The target was an OmpH family outer membrane protein from bacteria: MKRVLMMLFLAGGLNLGYTLNAATAIGVISLEKVYNGYWKTDVENKKLKTKQEEALERIKKLEESLRKEGTVLGNMIKAMQDPRLAAAERSKRQQQVQTKQKELQQMQDAIRGFRERTQKDLELDMRKAREQIMEEIQQIVSAEAKKRKLNLVLDHAARSAAIAPIVIFTDGENDLTEQVLRQLNLSDPKKGSGGDKDK

The starting binder was a 121-residue nanobody: EVQLVESGGGLVQPGGSLRLSCAASGRTSSIAAMGWFRQAPGKGRELVASINVGDGSTYYPDSVEGRFTISRDNAKRMVYLQMNSLRAEDTAVYYCAADEFIPKYGPFLYWGQGTQVTVSS

Backbone model:
């Protein structure tokens, strides 16, 4: 509240409504800019990229093995259909074909299960890494907000489920984006951040 | 729970053009970014275009800048990649991708099965 109102408060002893109008200080931040500018975000994204590439390569190798076994089955079926086979030998080969068909179906089911599990695990890893990074960001935002005596900080880039912006207007006052990002990146090992202690 | 389906891949001669399409379905209201990645044989995934759903800003790496254009049709929940002046090194599987956040270079949370693009004479 302005100094004139504080003087009236002391003189009158009544404080009707004026302090309520002055009590709330609101900050804004771009969580997108902070998240993407934080050095740990790049580190985690590179780790997740490597995991994704390794998983896809493993799936590719499994699918190649399945294709090879399908060729083997095809050759076994041709051999079983040779009209020169004795009946006992044909029956024996027919049973071997049935066993191989079952093995190929089990391989196919296992590959499908592995693909599904792999995609889910990568999604969970990505969400966990983001959650940890967001917790670090929230800690820095909270400390900065307390230092500036802010009661609330809003993400001015946030959108509702109806695709509408949540923050309709801001005049840019108490924008924490650059300060929070600077504080997060004090620990950046590529900048020799070990020197930030007393330099 | 976002599903992405690519189409439009195929065989094209050097200097030719292709337009890739991606249909998004499911919980698409949470999507903040969409993009296209490619993976050539024996190489890692590479981002070739991305678009911010909110402000429409785009990104392209130097390898495709000026040749590729990402665009979006919000009403139809479609994303397109126009690829012009194609070269042999553009041969890859192309993946549509989407994320609930705006990752700078990926990886993205959701991705499709991919569509093959082959540039060969």
């Amino acid at each position: 509240m302005k100094r004139v109102l504080m003087m009236l408060f002391l003189a009158g002893g009544l404080n009707l409504g004026y302090t309520l109008n002055a009590a709330t200080a609101i900050g804004v931040i771009s969580l997108e800019k902070v998240y993407n500018g934080y050095w740990k975000t790049d580190v985690e994204n590179k780790k997740l990229k490597t995991k994704q590439e390794e998983a896809l390569e493993r799936i590719k190798k499994l699918e190649e093995s399945l294709r090879k076994e399908g060729t083997v089955l095809g050759n076994m079926i041709k051999a079983m259909q040779d009209p020169r086979l004795a009946a006992a030998e044909r029956s024996k080969r027919q049973q071997q074909v049935q066993t191989k068909q079952k093995e190929l179906q089990q391989m196919q089911d296992a590959i499908r299960g592995f693909r599904e599990r792999t995609q889910k695990d990568l999604e969970l890893d990505m969400r966990k890494a983001r959650e940890q990074i967001m917790e670090e960001i929230q800690q820095i935002v909270s400390a900065e907000a307390k230092k500036r005596k802010l009661n609330l900080v809003l993400d001015h880039a946030a959108r509702s489920a109806a695709i509408a912006p949540i923050v309709i207007f801001t005049d840019g006052e108490n924008d924490l984006t650059e300060q929070v990002l600077r504080q997060l990146n004090l620990s950046d090992p590529k900048k020799g951040s070990g020197g930030d202690k007393d330099k | 729970e976002v599903q992405l389906v690519e189409s439009g891949g195929g065989l094209v001669q050097p200097g030719g053009s292709l337009r890739l399409s991606c249909a998004a379905s499911g919980r698409t209201s949470s999507i903040a970014a969409m993009g296209w990645f490619r993976q050539a044989p024996g190489k890692g995934r590479e981002l070739v275009a991305s678009i911010n759903v909110g402000d429409g800003s785009t990104y392209y790496p130097d390898s495709v800048e000026g040749r590729f254009t990402i665009s979006r049709d919000n009403a139809k929940r479609m994303v397109y990649l126009q690829m012009n002046s194609l070269r042999a090194e553009d041969t890859a599987v192309y993946y549509c991708a989407a994320d609930e956040f705006i990752p700078k270079y990926g990886p993205f949370l959701y991705w499709g099965q991919g569509t093959q693009v082959t540039v060969s004479s």

The site lay mostly on helices, taking in the target's Glu32 to Gln52 and Gln119 to Met134, with a loop around Ala161 alongside. Residues are numbered sequentially along each chain, not by an antibody scheme. Every structure and effect on binding described here came from computation, not experiment.

The nanobody initially leaned on its CDR3 loop, where Asp99 and Glu100 formed salt bridges with the target's Arg130 and Arg127, and Phe101, Ile102, Pro107 and Leu109 supplied packing. Each variant was built on the incumbent, the best design so far, and compared with it.

The first variant, p.Asp99Arg + p.Pro103His + p.Phe108Arg + p.Leu109Ala, underperformed badly in silico and had no reliable pose. Among these CDR3 replacements, Arg99 put a positive charge where an acid had paired with the target's Arg130, and Ala109 cut back a side chain that had packed against the target's Glu123, Met126 and Arg127. Either could have been costly.

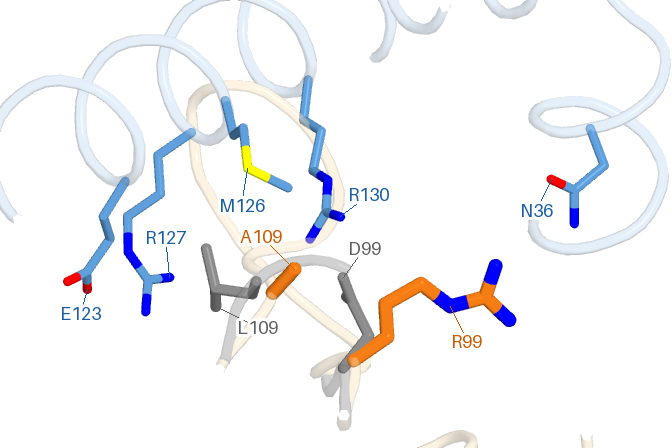
p.Leu109Ala and p.Asp99Arg overlaid on the incumbent's pose near the target's Met126, Arg127 and Arg130, with old side chains gray, new ones orange and target residues blue. Each close-up shows one of several predicted models, with close polar atoms joined by dashes; the description keeps to bonds found in a majority of the models.

Next, p.Ser29Trp + p.Asn52Tyr was expected to hurt binding severely. Ser29 in CDR1 and Asn52 in CDR2 had only grazed the target's Ala161 and Glu32, respectively. Such faint contacts did not explain why the model could no longer place the nanobody.

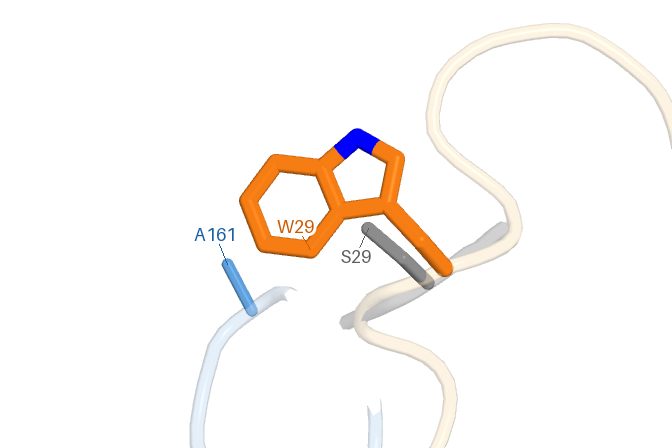
p.Ser29Trp overlaid on the incumbent's pose beside the target's Ala161.

With p.Glu100Pro + p.Ile102Val, computed performance fell sharply and the pose became uncertain. Proline could not keep the salt bridge to the target's Arg127 and may have constrained the CDR3 backbone. Valine shortened a side chain that had rested on the target's Glu32.

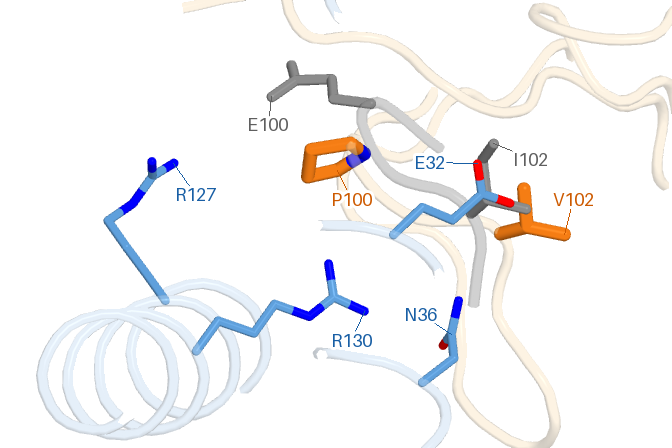
p.Ile102Val and p.Glu100Pro with the target's Glu32, Asn36, Arg127 and Arg130.

The combination p.Ser29Phe + p.Gly54Asn + p.Gly106Trp + p.Leu109Ala also underperformed heavily in silico, with no dependable pose. The backbone of Gly106 had hydrogen-bonded to the target's Asn45, and a bulky residue might have distorted that stretch of CDR3. Leu109's packing was again at risk.

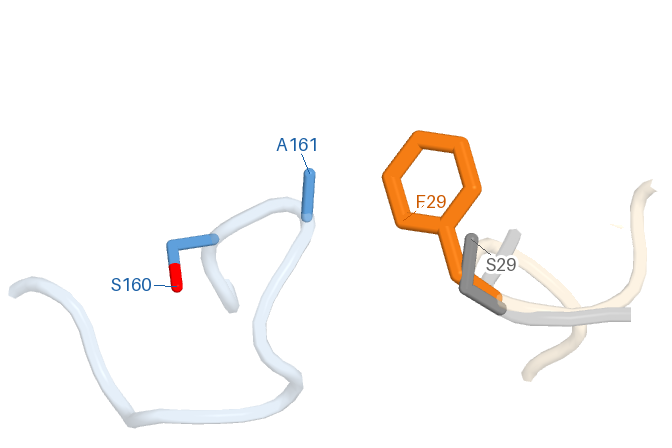
p.Ser29Phe overlaid on the incumbent's pose near the target's Ser160 and Ala161.

A large predicted loss followed p.Asp99Tyr + p.Phe108Asn, and no trustworthy complex emerged. Phe108 had only brushed the target's Met126, so removing the charge that paired with the target's Arg130 seemed the likelier cause.

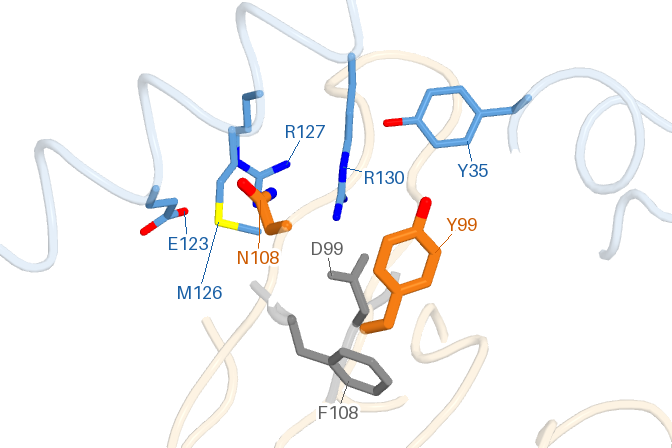
p.Asp99Tyr and p.Phe108Asn overlaid on the incumbent's pose near the target's Met126, Arg127 and Arg130.

The pair p.Ile102Val + p.Gly106Trp was expected to hurt greatly and left the pose unresolved. Both positions had made backbone hydrogen bonds, to the target's Asn36 and Asn45 respectively. Trading glycine for tryptophan was by far the more drastic change.

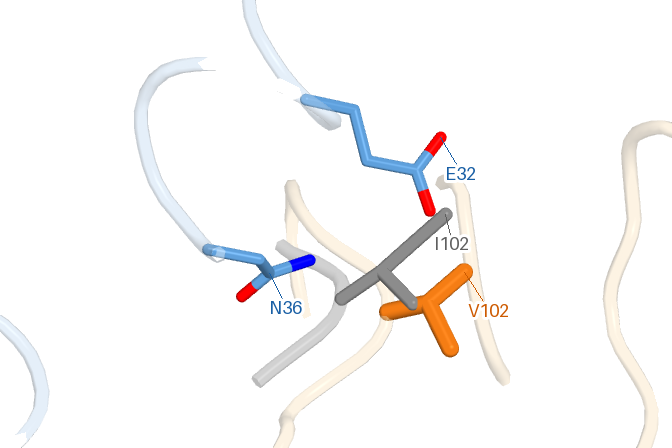
p.Ile102Val beside the target's Glu32 and Asn36.

For p.Gly54Ser + p.Pro103Leu + p.Gly106Asp + p.Tyr110His, the computed result was plain underperformance, again without a credible pose. The variant replaced the tyrosine that had hydrogen-bonded to the target's Arg127. It also altered a proline and a glycine that may have shaped CDR3.

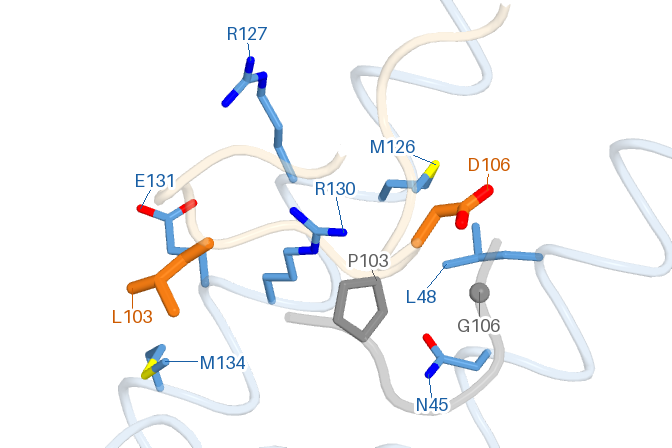
p.Pro103Leu and p.Gly106Asp overlaid on the incumbent's pose near the target's Asn45, Leu48, Met126 and Arg130.

Then p.Ile102Val + p.Pro107Trp outperformed the starting design in silico and became the incumbent. Pro107 had packed against the target's Asn45, Leu48 and Met126. Trp107 kept the first two and reached Gln52 and Leu122, a partly hydrophobic surface plausibly suited to a broad ring. Val102 added a backbone hydrogen bond to the target's Glu32.

The pose shifted too: the binder's Ser29 settled on the target's Ala161, its framework Arg45 moved from the target's Gln52 to Gln119, and its Glu100 lost the bridge to Arg127. Since valine was tolerated here, suspicion for its earlier losses fell on the accompanying Pro100 and Trp106.

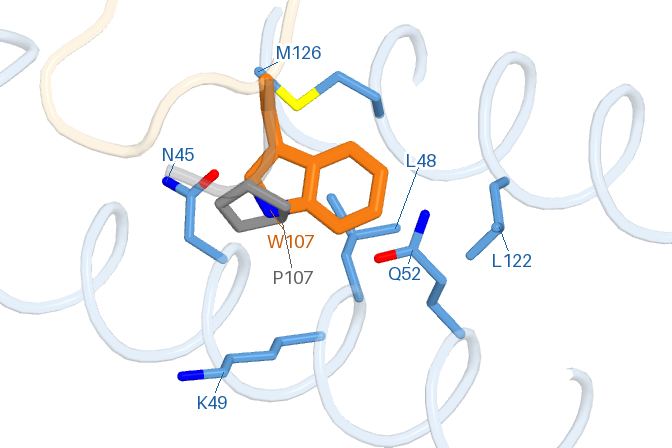
p.Pro107Trp among the target's Asn45, Leu48, Lys49, Gln52, Leu122 and Met126.

Against this incumbent, p.Phe101Tyr + p.Tyr110Ser underperformed by a wide computed margin and could not be placed reliably. Phe101 had nestled among the target's Leu31, Glu32, Tyr35, Arg130 and Met134, where an added hydroxyl might have been awkward to bury. Tyr110 had by then only skimmed the target's Arg127.

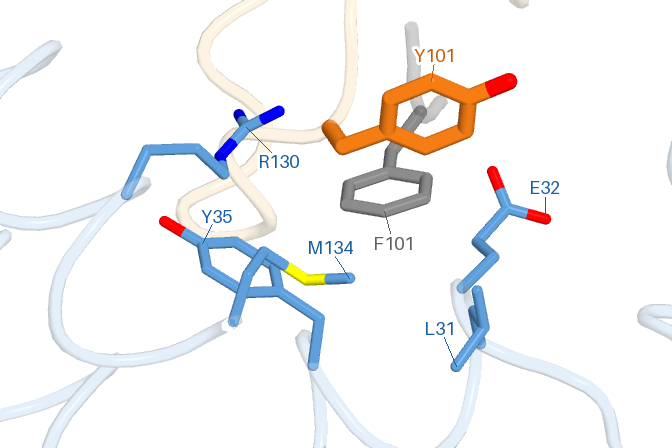
p.Phe101Tyr overlaid on the incumbent's pose among the target's Leu31, Glu32, Tyr35, Arg130 and Met134.

Introducing p.Ser29Arg + p.Asp99Glu was expected to hurt considerably, and the pose was indeterminate. Glutamate kept the charge facing the target's Arg130, but its extra length may have spoiled the pairing. Alternatively, arginine may have suited the target's nonpolar Ala161 poorly.

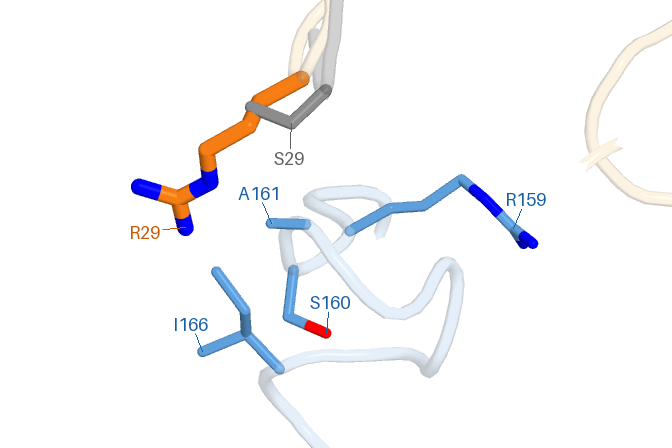
p.Ser29Arg overlaid on the incumbent's pose near the target's Arg159, Ser160 and Ala161.

The variant p.Val53Pro + p.Asp99Gln + p.Val102Leu + p.Tyr110Val fell far behind in silico, yielding no convincing complex. Neutral glutamine could not form a salt bridge with the target's Arg130, and leucine enlarged the residue against the target's Glu32. Their effects could not be separated from those of the other replacements.

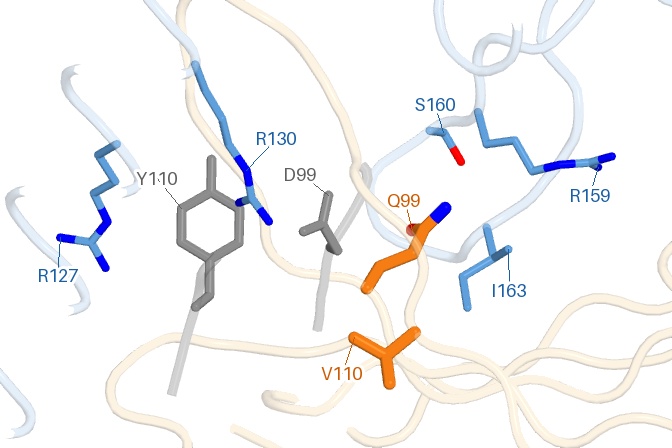
p.Asp99Gln and p.Tyr110Val with the target's Arg127, Arg130 and Arg159.

With p.Phe101Tyr + p.Tyr110Arg, the design underperformed steeply in silico and again lacked a settled pose. The repeat pointed toward the hydroxyl at 101, although both variants carrying it had also removed Tyr110, and this one put a positive charge near the target's Arg127.

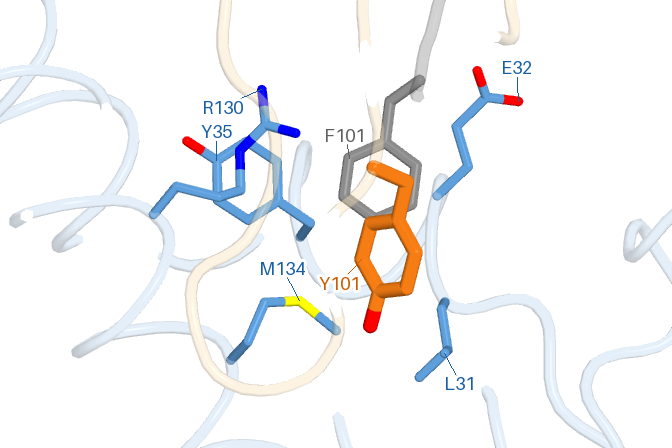
p.Phe101Tyr overlaid on the incumbent's pose near the target's Leu31, Tyr35 and Met134.

The replacements p.Phe101Trp + p.Trp107Ser were expected to hurt, though less severely. Trp101 kept the phenylalanine's packing partners except the target's Leu31. Ser107 hydrogen-bonded to the target's Asn45 and touched Met126, but gave up Leu48, Gln52 and Leu122. The lost nonpolar coverage may have outweighed the new bond.

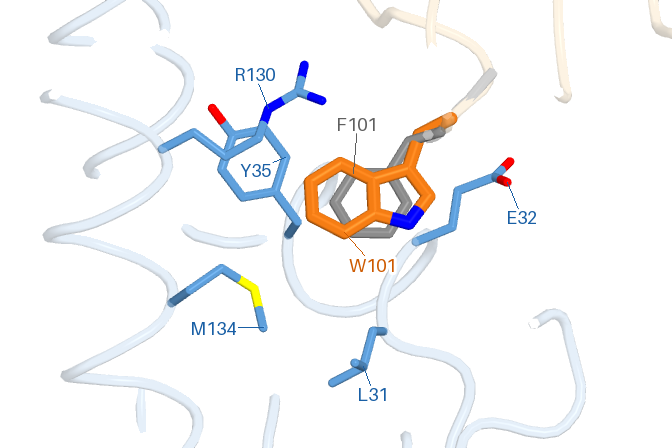
p.Phe101Trp among the target's Leu31, Glu32, Tyr35, Arg130 and Met134.

Next came p.Ser29Phe + p.Trp107Leu, which outperformed the incumbent in silico and replaced it. Phe29 covered the target's Ser160 as well as Ala161, while Leu107 packed on the target's Asn45, Lys49 and Met126, suggesting that a smaller hydrophobic residue could serve there. The binder's Glu100 also gained a salt bridge to the target's Arg130. Phe29 had appeared in an earlier loser, so its value probably depended on context.

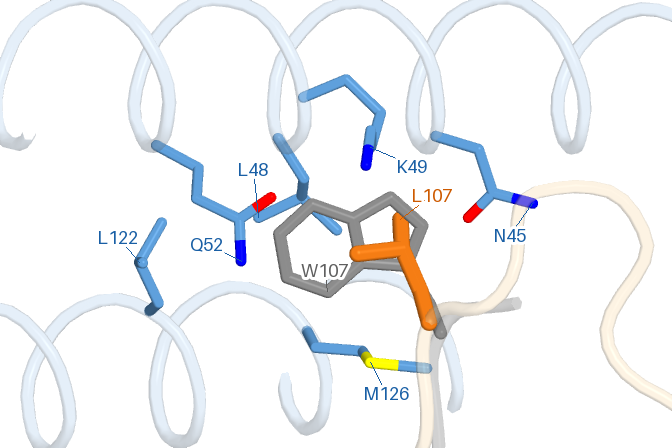
p.Trp107Leu among the target's Asn45, Leu48, Lys49, Gln52, Leu122 and Met126.

A steep drop in computed performance accompanied p.Phe101Ala + p.Val102Asn, which had no well-defined pose. Alanine could hardly fill the space by the target's Tyr35 and Met134, and asparagine put a polar group where valine had packed on the target's Glu32.

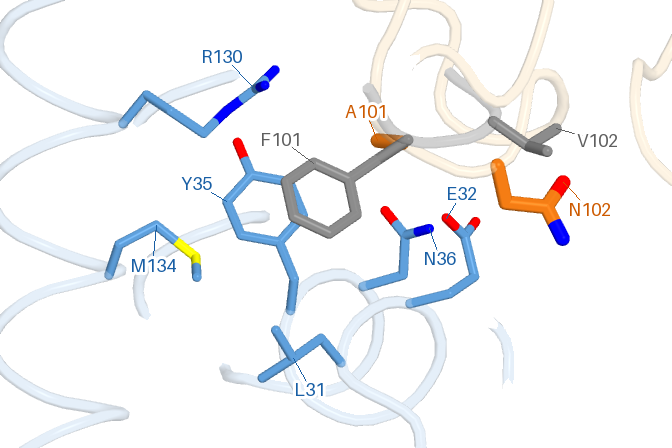
p.Phe101Ala and p.Val102Asn overlaid on the incumbent's pose near the target's Glu32, Tyr35, Asn36 and Met134.

The set p.Gly54Arg + p.Phe101Ile + p.Tyr105Gly + p.Leu107Trp was expected to help and became the incumbent. In CDR2, Gly54 had scarcely reached the target's Arg159, whereas Arg54 formed a salt bridge with the target's Glu32 and packed on Ala157. Ile101 held the target's Glu32, Tyr35 and Arg130 but released Leu31 and Met134. Trp107 lay against the target's Asn45, Leu48 and Lys49.

Gly105 surrendered tyrosine's hydrogen bond to the target's Asp42 and most of its packing, and Glu100 lost its bridge. The binder's Lys104, however, gained backbone hydrogen bonds to the target's Asn36 and Asn45. The new charge pair was an attractive explanation, but no replacement was tested alone.

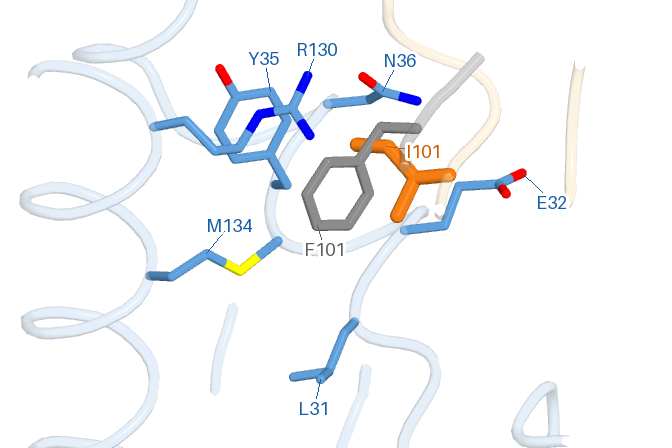
p.Phe101Ile among the target's Leu31, Glu32, Tyr35, Asn36, Arg130 and Met134.

In silico, p.Val102Ile + p.Leu109Tyr underperformed drastically, leaving the pose in doubt. Isoleucine had been accommodated at 102 in the starting design, so the likelier problem was a rigid, polar-tipped ring where leucine had fitted against the target's Met126, Arg127 and Arg130.

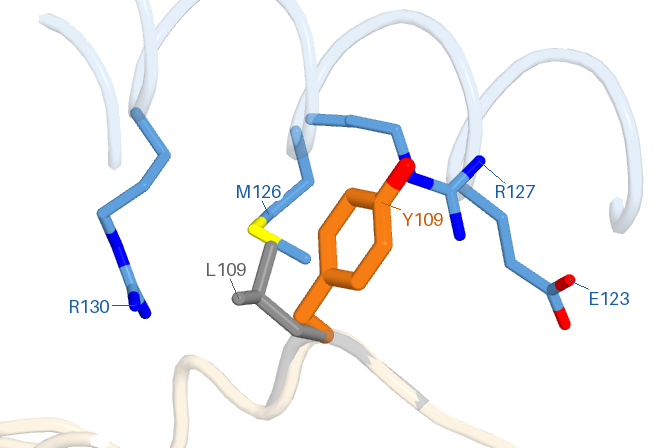
p.Leu109Tyr overlaid on the incumbent's pose near the target's Glu123, Met126, Arg127 and Arg130.

The variant p.Arg54Tyr + p.Asp99Glu + p.Lys104His + p.Leu109Glu was expected to hurt badly and gave no secure pose. It removed the positive charges paired with the target's Glu32 and Asp42, lengthened the acid facing the target's Arg130, and put a charge in place of Leu109's hydrophobic contact.

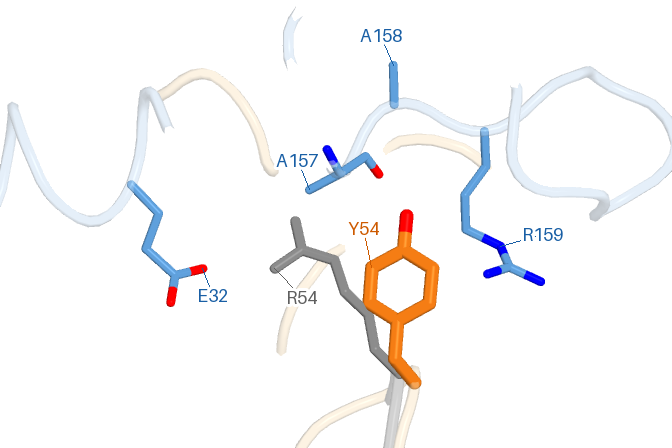
p.Arg54Tyr overlaid on the incumbent's pose near the target's Glu32, Ala157 and Arg159.

The best design overall carried p.Ser29Phe + p.Gly54Arg + p.Phe101Ile + p.Ile102Val + p.Tyr105Gly + p.Pro107Trp. It far outperformed the start in silico, with a confidently predicted interface.

Its sequence was: EVQLVESGGGLVQPGGSLRLSCAASGRTFSIAAMGWFRQAPGKGRELVASINVRDGSTYYPDSVEGRFTISRDNAKRMVYLQMNSLRAEDTAVYYCAADEIVPKGGWFLYWGQGTQVTVSS

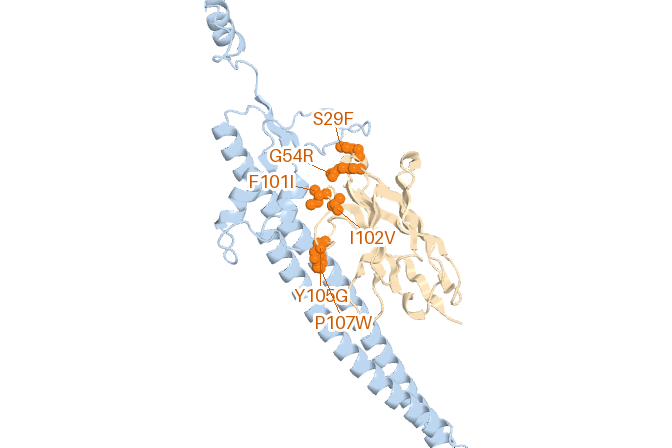
The final complex, with the target pale blue, the binder pale orange and side chains that differ from the start as orange spheres.

The predictions favored complementary charges: the binder's Asp99 against the target's Arg130, Arg54 against Glu32, Lys104 against Asp42, and framework Arg45 against Glu123. They also favored largely nonpolar side chains, with Phe or Ile at 101 against the target's Tyr35, Trp or Leu at 107 near its Asn45 and Lys49, Leu109 on its Met126, and Phe29 on its Ser160 and Ala161. Compact Val102, together with Lys104, tied the CDR3 backbone to the target's Glu32, Asn36 and Asn45.

The predictions disfavored every variant that replaced Asp99, Gly106, Leu109 or Tyr110, as well as those with Tyr, Trp or Ala at 101 or Ser at 107. Because replacements always came in groups, these were patterns to heed rather than verdicts on single residues.